Biochemist: A strand with an exposed edge leaves backbone amides and carbonyls looking for partners. How does a binder satisfy them while also fitting the greasy and charged side chains nearby? Our target is a bacterial CN hydrolase domain-containing protein, and we start from a 64-residue minibinder.

Target: MNPTVRCGLIQCSNPINDESVPVKEIQQAMLDKHLPFLKEAGRRGVQILCLQEIFNGPYFCPGQDRRWYAAAEPIPGPTTALMQEYAKSLGMAIVVPLYEEAMRGVYYNTAAVVDADGTYLGKYRKQHIPQTSGFWEKFFFKPGDLGYPVFRTQFATIGVYICYDRHFPEGRAPSA

Starting binder: MSEELRKFLEEFKKSDDTVGEIELKLNGKTVVLFVFKDPNDAVSVTIEDDDDDDDDIDIVIVIF

Modelled complex:
């Protein structure tokens, strides 16, 4: 059997751009906006779906506003758990980029990976963090400490990189 | 990124379409890629072949 792998990528804009709106409300609106995309990907038989960086909110790194620390959550945590439910019900593995709080004051730019049966496969933390105009990322994230894991989904074995990491040789040759 | 994929994404970015589809050959595997977007939104995620030296990864996903 010659396995064809059906992949999906979702890119969508934030429905709330008013910065006076509470972070949690912005996050919920973005999550709600993704649901029709998730269902359509499922309907089309997508097997491995990838969401955009920090999918449930804006890319807040052009600024250095401390309010965005409130967007961080444990991984695995509430959004991961919800995505495990969707992955299982829709029959697809999902790569879920999220702002991670590992403990108070310790944050990472992270991608959780869940398999099509709802299993949490693990996470990848962005290791090479830029700090330049438009990308003040060191204000928000520590360098990742989990290496470059591979994720064995039921459809394919995947690697996940968040921008910048793919430009470094150790990211392309995973050896724990 | 293949030239074929790059051209597809450039055309899709300009369109009002909310779903695009392209068939790719990645690391000897056939991949059907669906891209979902808002009308006229930018696409900032891509998919690439694995390195020749890495025999355990089928697909590399790069998030921008």
């Amino acid at each position: 059997m010659n396995p064809t792998v059906r992949c999906g990528l979702i890119q969508c804009s934030n429905p709330i751009n008013d910065e006076s709106v509470p972070v949690k409300e912005i996050q919920q609106a973005m999550l709600d906006k993704h649901l029709p995309f998730l269902k359509e990907a499922g309907r089309r038989g997508v097997q491995i779906l990838c969401l955009q960086e920090i999918f449930n909110g804006p890319y807040f790194c052009p600024g250095q506003d401390r309010r965005w620390y409130a967007a961080a959550e444990p991984i695995p945590g509430p959004t991961t758990a919800l995505m495990q439910e969707y992955a299982k019900s829709l029959g697809m593995a999902i790569v879920v980029p999220l702002y991670e709080e590992a403990m108070r004051g310790v944050y990472y730019n992270t991608a959780a990976v869940v398999d099509a049966d709802g299993t949490y496969l693990g996470k990848y933390r962005k290791q090479h963090i830029p700090q330049t105009s438009g990308f003040w990322e060191k204000f928000f994230f520590k360098p990742g400490d989990l290496g470059y894991p591979v994720f064995r989904t039921q459809f394919a074995t995947i690697g996940v990189y968040i921008c910048y990491d793919r430009h470094f040789p150790e990211g392309r040759a995973p050896s724990a | 990124m293949s030239e074929e994929l790059r051209k597809f994404l450039e055309e899709f970015k300009k369109s009002d379409d909310t779903v695009g589809e392209i068939e790719l050959k990645l690391n000897g595997k056939t991949v059907v890629l669906f891209v979902f977007k808002d009308p006229n939104d930018a696409v900032s995620v891509t998919i690439e072949d694995d390195d020749d030296d890495d025999d355990d990864i089928d697909i590399v996903i790069v998030i921008f």

Structural biologist: The binder pairs its strands with target segments Val5 to Gln11 and Thr157 to Cys163. All structures and binding effects here are computed, not measured. Edited residues are the binder's, and the partners I name are the target's. Each mutant is compared with the parent, the best design so far.

Biochemist: What about F36V, D54L, D56H and V62L together?

Structural biologist: Phe36 lies against target Ile10, Phe37, Glu40, Ala41, Arg44 and Val46. Asp54 touches Pro174, Asp56 grazes Arg152 and Thr157, and Val62 meets Arg166. Predicted binding is greatly reduced. Val36 keeps its backbone hydrogen bonds but packs against only Ile10 and Phe37, and Leu54 loses contact. The missing ring is a plausible cause, though not isolated.

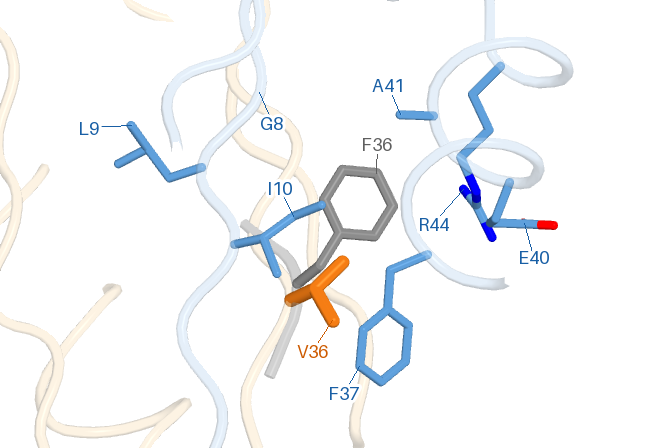
F36V is shown near target Ile10, Phe37 and Arg44, with the old side chain gray, the new orange and target residues blue. Each close-up shows one of several predicted models, with close polar atoms joined by dashes; the text goes by what most predictions agree on, which may be fewer bonds.

Biochemist: And F64N?

Structural biologist: Phe64 rests on Cys163 and Arg166. Predicted binding is essentially unchanged. Asn64 only brushes Glu53 and Cys163, so the terminal ring seems dispensable.

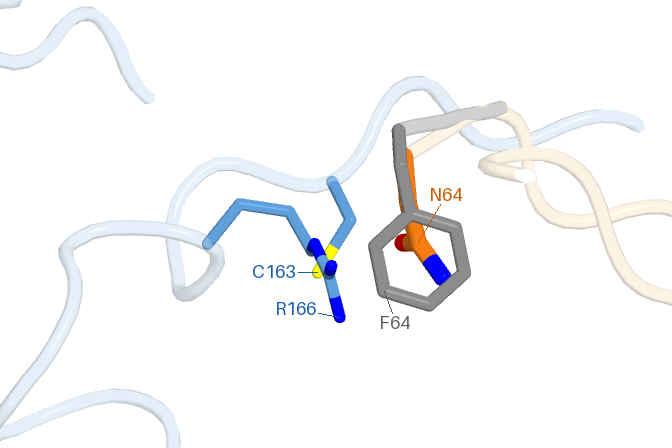
F64N appears with target Cys163 and Arg166.

Biochemist: Suppose we combine A42I, I63N and F64H.

Structural biologist: Ala42 grazes Gln11, and Phe64 sits as before. Ile63 nestles among Cys50, Glu53, Pro97 and Ile162, pairing its backbone with Tyr161 and Cys163. The mutant is predicted to bind more weakly. His64 finds Phe135, but Asn63 loses both packing and pairing, probably because a polar amide suits that largely nonpolar pocket poorly.

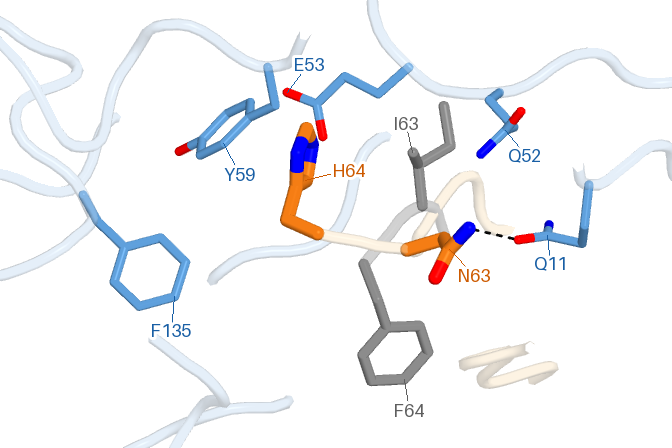
I63N and F64H are overlaid on the old binder near target Gln52, Glu53 and Phe135.

Biochemist: What does F34I do?

Structural biologist: Phe34 contacts Arg6, Arg44 and Val46, with backbone bonds to Cys7 and Leu9. The edit is computed to be neutral. Ile34 gives up only Arg44, suggesting an aliphatic group suffices.

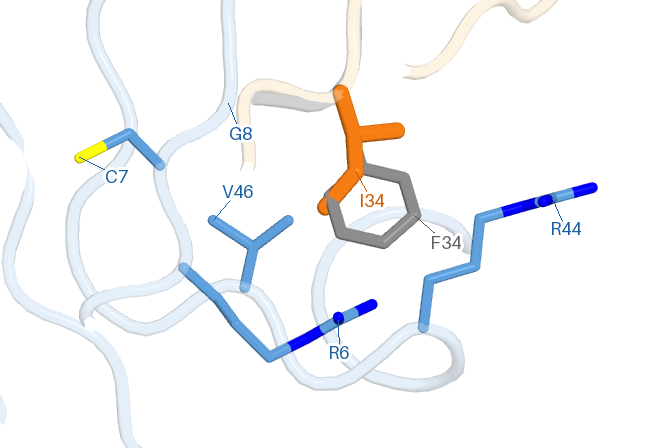
F34I is drawn with target Arg6, Arg44 and Val46.

Biochemist: How about V19Y, S44T and I57W?

Structural biologist: Val19 touches Arg44, Ser44 hydrogen-bonds to Gln11, and Ile57 covers Val150, Ile158 and Gly159. This combination is computed to be unfavorable. Tyr19 adds a hydrogen bond to Arg44 and Thr44 retains Gln11, while Trp57 loses Ile158. The bulky indole may fit badly, but the contacts don't settle it.

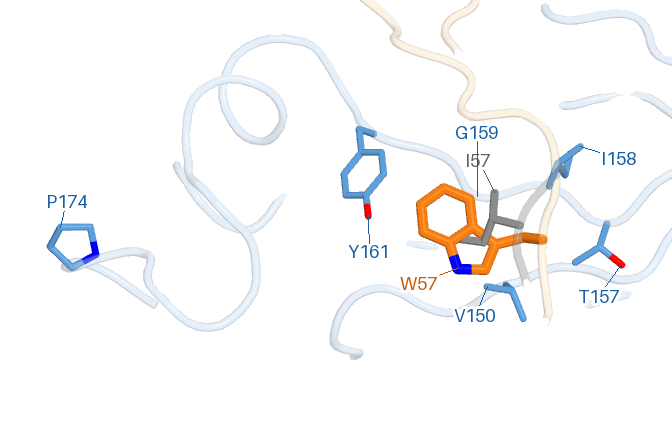
I57W appears with target Val150, Ile158 and Gly159.

Biochemist: And F36Y alone?

Structural biologist: Phe36 sits between Ile10 and the target helix carrying Phe37. With the added hydroxyl, predicted binding is reduced. Tyr36 misses Arg44 and Val46, and binder Val19 also leaves Arg44. The pocket apparently accommodates a polar ring tip poorly.

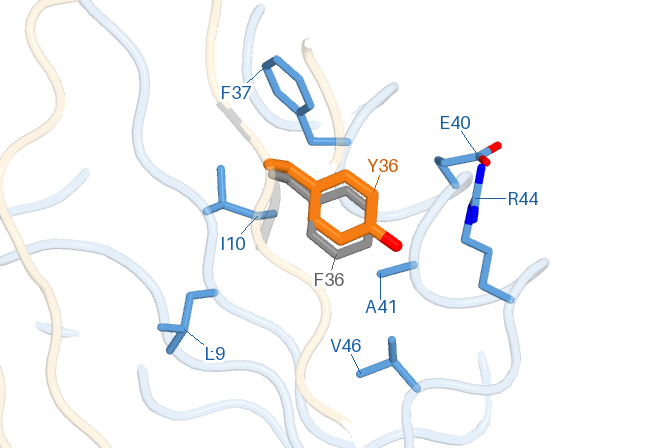
F36Y is shown with target Phe37, Arg44 and Val46.

Biochemist: What happens with L33N?

Structural biologist: Leu33 lies across Cys7, Gly8 and Leu9. The mutant is predicted to bind more weakly. Asn33 finds no lasting partner, the binder shifts, and its Thr30 unpairs from Val5. Nonpolar cover here probably steadies the strand.

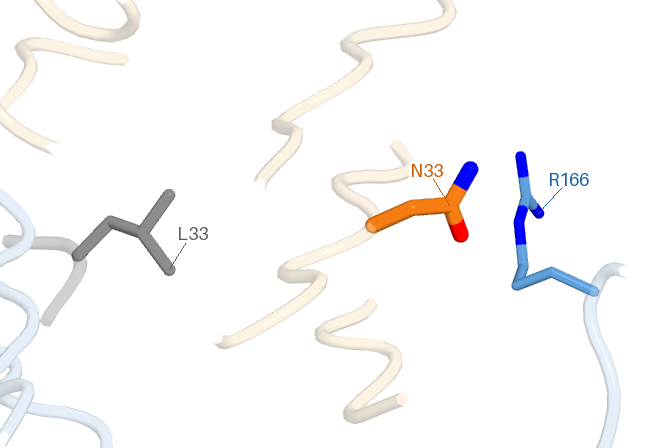
L33N is overlaid on the old binder, with target Arg166 drawn.

Biochemist: Consider D38T, D56E and I61V.

Structural biologist: Asp38 hydrogen-bonds to Gln11 and Ser13 and forms a salt bridge with Lys33. Asp56 skims Arg152, and Ile61 touches Cys50. Predicted binding is about the same. Thr38 keeps the hydrogen bonds without the bridge, Glu56 gains a bridge to Arg152, and Val61 still reaches Cys50. Gains and losses may cancel.

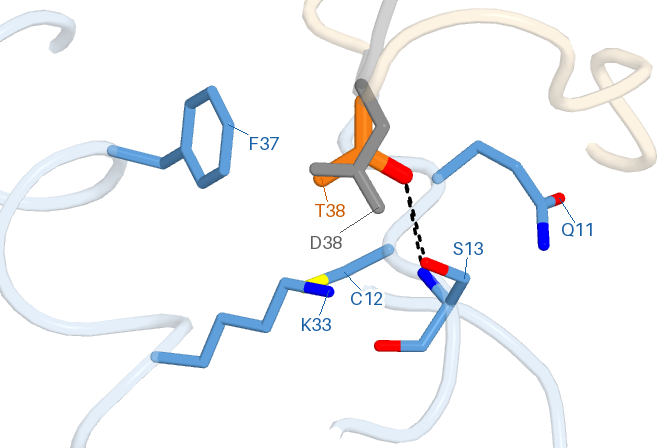
D38T appears with target Gln11, Ser13 and Lys33.

Biochemist: And F64L?

Structural biologist: This again removes the ring from Cys163 and Arg166, and predicted binding is unchanged. Leu64 makes only glancing contacts, like asparagine, so polarity seems to matter little here.

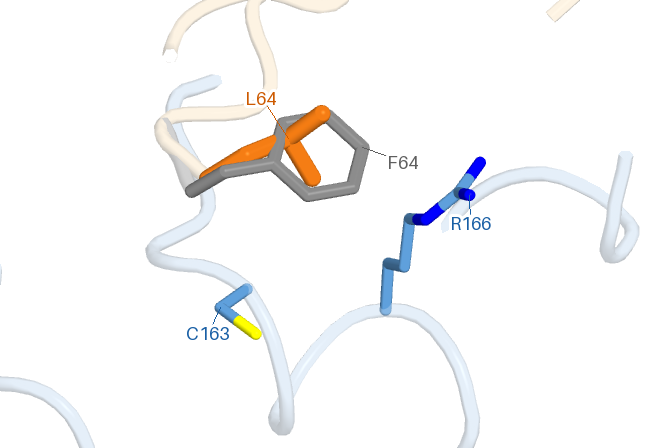
F64L is drawn with target Cys163 and Arg166.

Biochemist: What about D41E?

Structural biologist: Asp41 hydrogen-bonds to the Ser13 backbone. The edit is computed to be favorable, and this mutant becomes the parent. Glu41 instead packs against Cys12 and Ser13, while binder Lys37 gains Gln11 and Val45 gains Cys50. The extra methylene may let the loop settle more snugly.

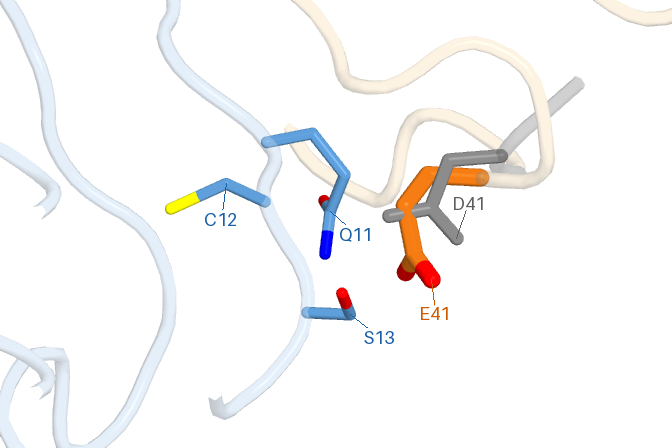
D41E is shown with target Cys12 and Ser13.

Biochemist: On that parent, what of V31E, E48V, D58S and V62A?

Structural biologist: Val31 touches Cys7, Glu48 bridges to Arg166, Asp58 holds Ala156 and Thr157, and Val62 leans on Arg166. The mutant is predicted to bind much more weakly. The binder shifts, Glu31 and Val48 lose their partners, Ala62 only grazes Tyr161, and Ser58 keeps just its backbone pairing. These losses probably compound.

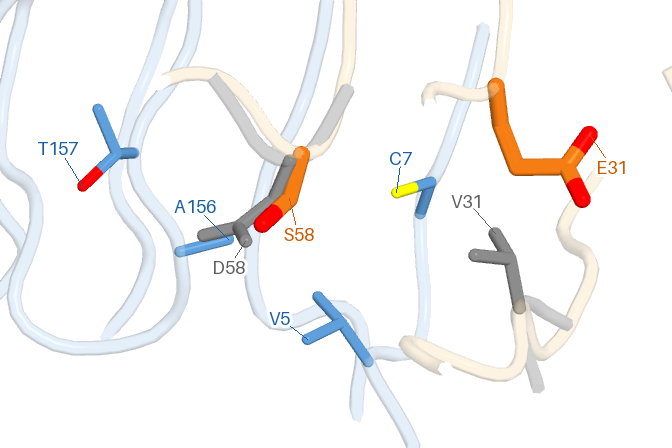
D58S and V31E appear with target Cys7, Ala156 and Thr157.

Biochemist: And I47L?

Structural biologist: Ile47 has no persistent contact in this parent. The change is computed to be neutral. Leu47 reaches Cys7, apparently too small a gain to register.

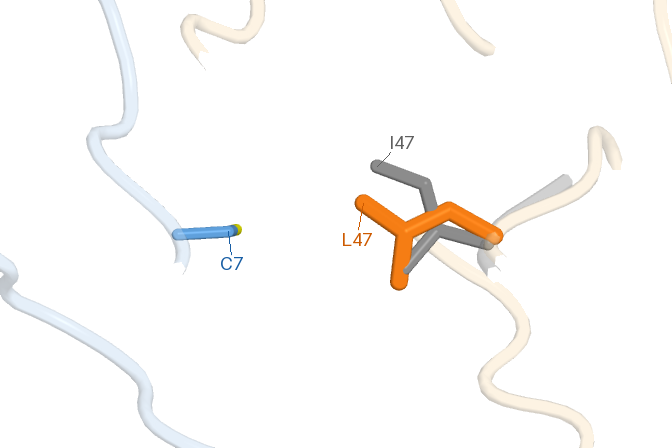
I47L is drawn with target Cys7.

Biochemist: Take F36Q, E41V, S44G and E48Q.

Structural biologist: Phe36 fills its pocket, Glu41 touches Cys12 and Ser13, Ser44 bonds to Gln11, and Glu48 to Arg166. Predicted binding is reduced. The binder moves, Gln36 loses Ala41, Arg44 and Val46, and the other edited positions lose those partners. The cost may be shared among them.

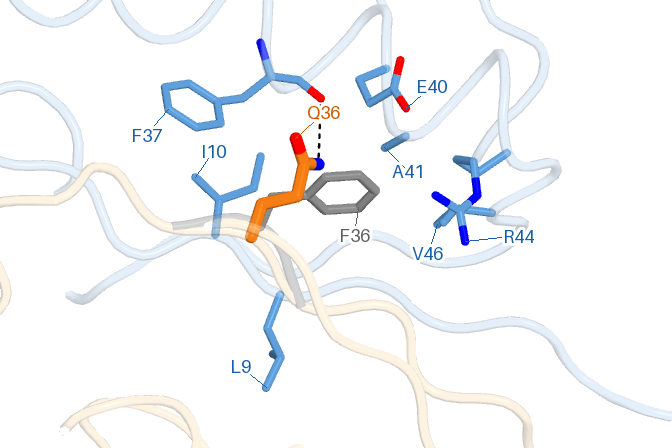
F36Q appears with target Ile10, Phe37 and Val46.

Biochemist: What about D50Q, I59M and I63E?

Structural biologist: Asp50 has no regular partner, Ile59 touches Val5, and Ile63 occupies the pocket by Cys50. The set is computed to be unfavorable. Met59 adds Cys7 and Ile158, but Glu63 loses Cys50 and Glu53. A carboxylate among nonpolar groups, near another glutamate, is the likeliest liability.

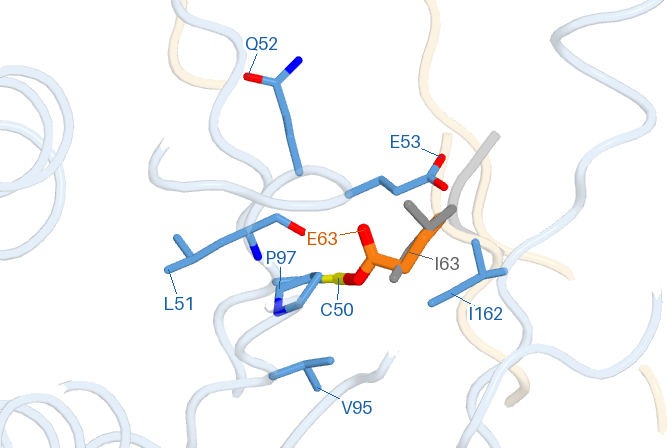
I63E is shown with target Cys50, Glu53, Pro97 and Ile162.

Biochemist: How do L33V, A42K, V45I and I47L fare?

Structural biologist: Leu33 spans Cys7 to Leu9, Ala42 grazes Gln11, Val45 touches Leu9 and Cys50, and Ile47 lacks a firm contact. Predicted binding is improved, making this the parent. Val33 retains Leu9, Lys42 still grazes Gln11, Leu47 meets Cys7, and Ile45 extends to Leu51 and Gln52. That broader packing may help, though no edit earns sole credit.

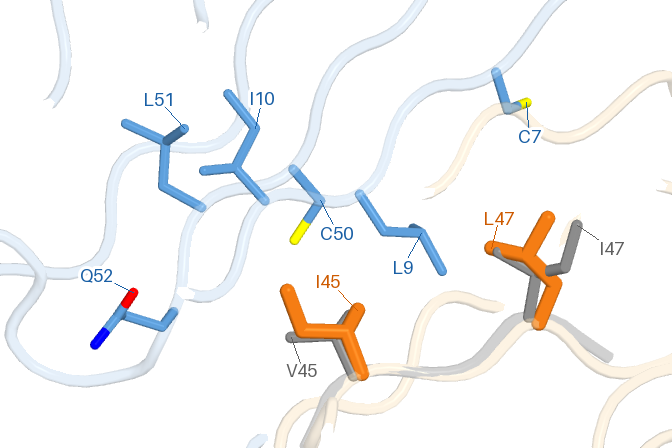
V45I and I47L appear with target Cys7, Leu9, Cys50 and Leu51.

Biochemist: And L5M, F34Y and D50P?

Structural biologist: Leu5 and Asp50 make no sustained contact, while Phe34 meets Arg6, Arg44 and Val46. This mutant is predicted to bind more tightly and becomes the parent. Tyr34 keeps the same partners, Met5 brushes Leu9, Pro50 brushes Arg166, and binder Val35 gains Leu9. Such small differences don't clearly explain the result.

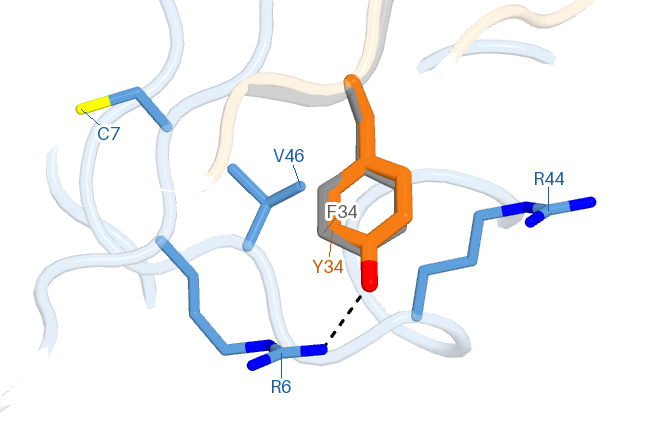
F34Y is drawn with target Arg6, Arg44 and Val46.

Biochemist: What does D54E do?

Structural biologist: Asp54 now lacks a stable partner. Predicted binding is unchanged. Glu54 hydrogen-bonds to Tyr161, bridges to Arg166 and touches Arg172, but competition from water may offset those gains.

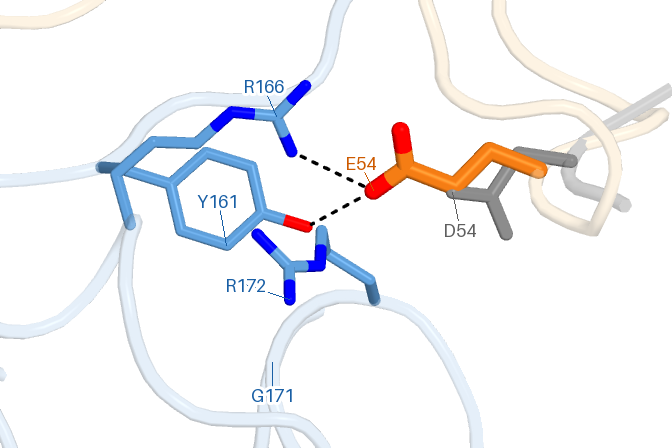
D54E appears with target Tyr161, Arg166 and Arg172.

Biochemist: And V62M?

Structural biologist: Val62 rests against Arg166. The swap is computed to be neutral. Met62 adds Tyr161 and Cys163, perhaps paying for them by restraining its flexible chain.

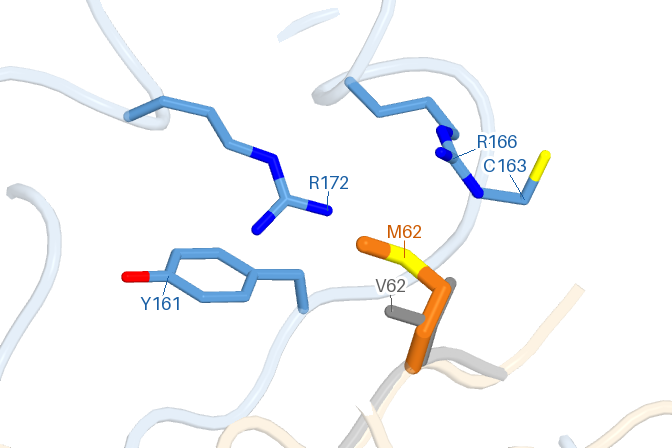
V62M is shown with target Tyr161, Cys163 and Arg166.

Biochemist: What about V32I?

Structural biologist: Val32 touches Thr4 and pairs with Val5 and Cys7. Predicted binding stays about level. Ile32 adds Arg6, but this position probably contributes mostly through its backbone.

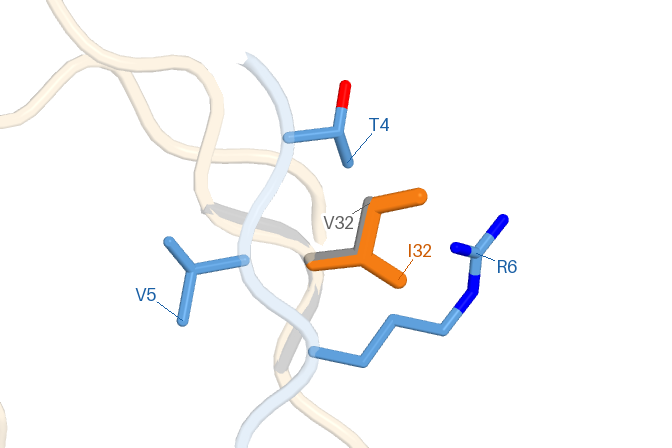
V32I appears with target Thr4, Val5 and Arg6.

Biochemist: Which design comes out best?

Structural biologist: The one carrying L5M, L33V, F34Y, D41E, A42K, V45I, I47L and D50P. It is predicted to bind much more tightly than the start, with a confidently modelled interface.

Final binder: MSEEMRKFLEEFKKSDDTVGEIELKLNGKTVVVYVFKDPNEKVSITLEDPDDDDDDIDIVIVIF

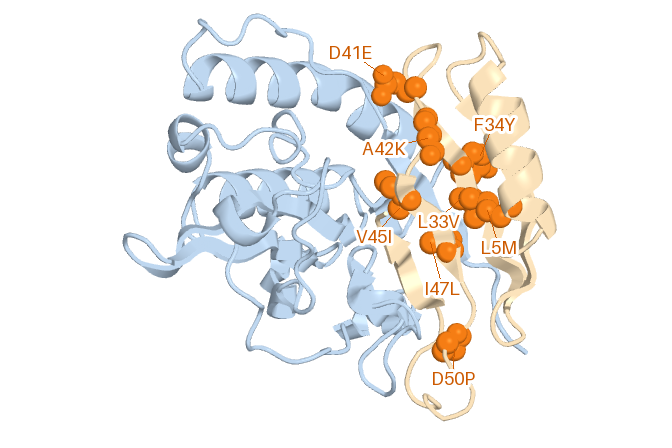
The final complex shows the target in pale blue, the binder in pale orange and changed side chains as orange spheres.

Biochemist: So what does this target want?

Structural biologist: The predictions favor backbone pairing along both target segments, through binder positions 30 to 38 and 58 to 63. They favor phenylalanine at 36, where even tyrosine costs, and a nonpolar side chain at 33 over target Leu9. Glutamate beats aspartate at 41. Mutants with several edits suggest, less firmly, isoleucine at 45 and 63 around target Cys50, and keeping Val31, Ile57 and the Glu48 bridge to target Arg166. Position 34 accepts aromatic or aliphatic groups, and 64 is permissive. Avoid polar groups at 33, 36 and 63, and don't expect extra contacts at 32, 54 or 62 alone to improve predicted binding.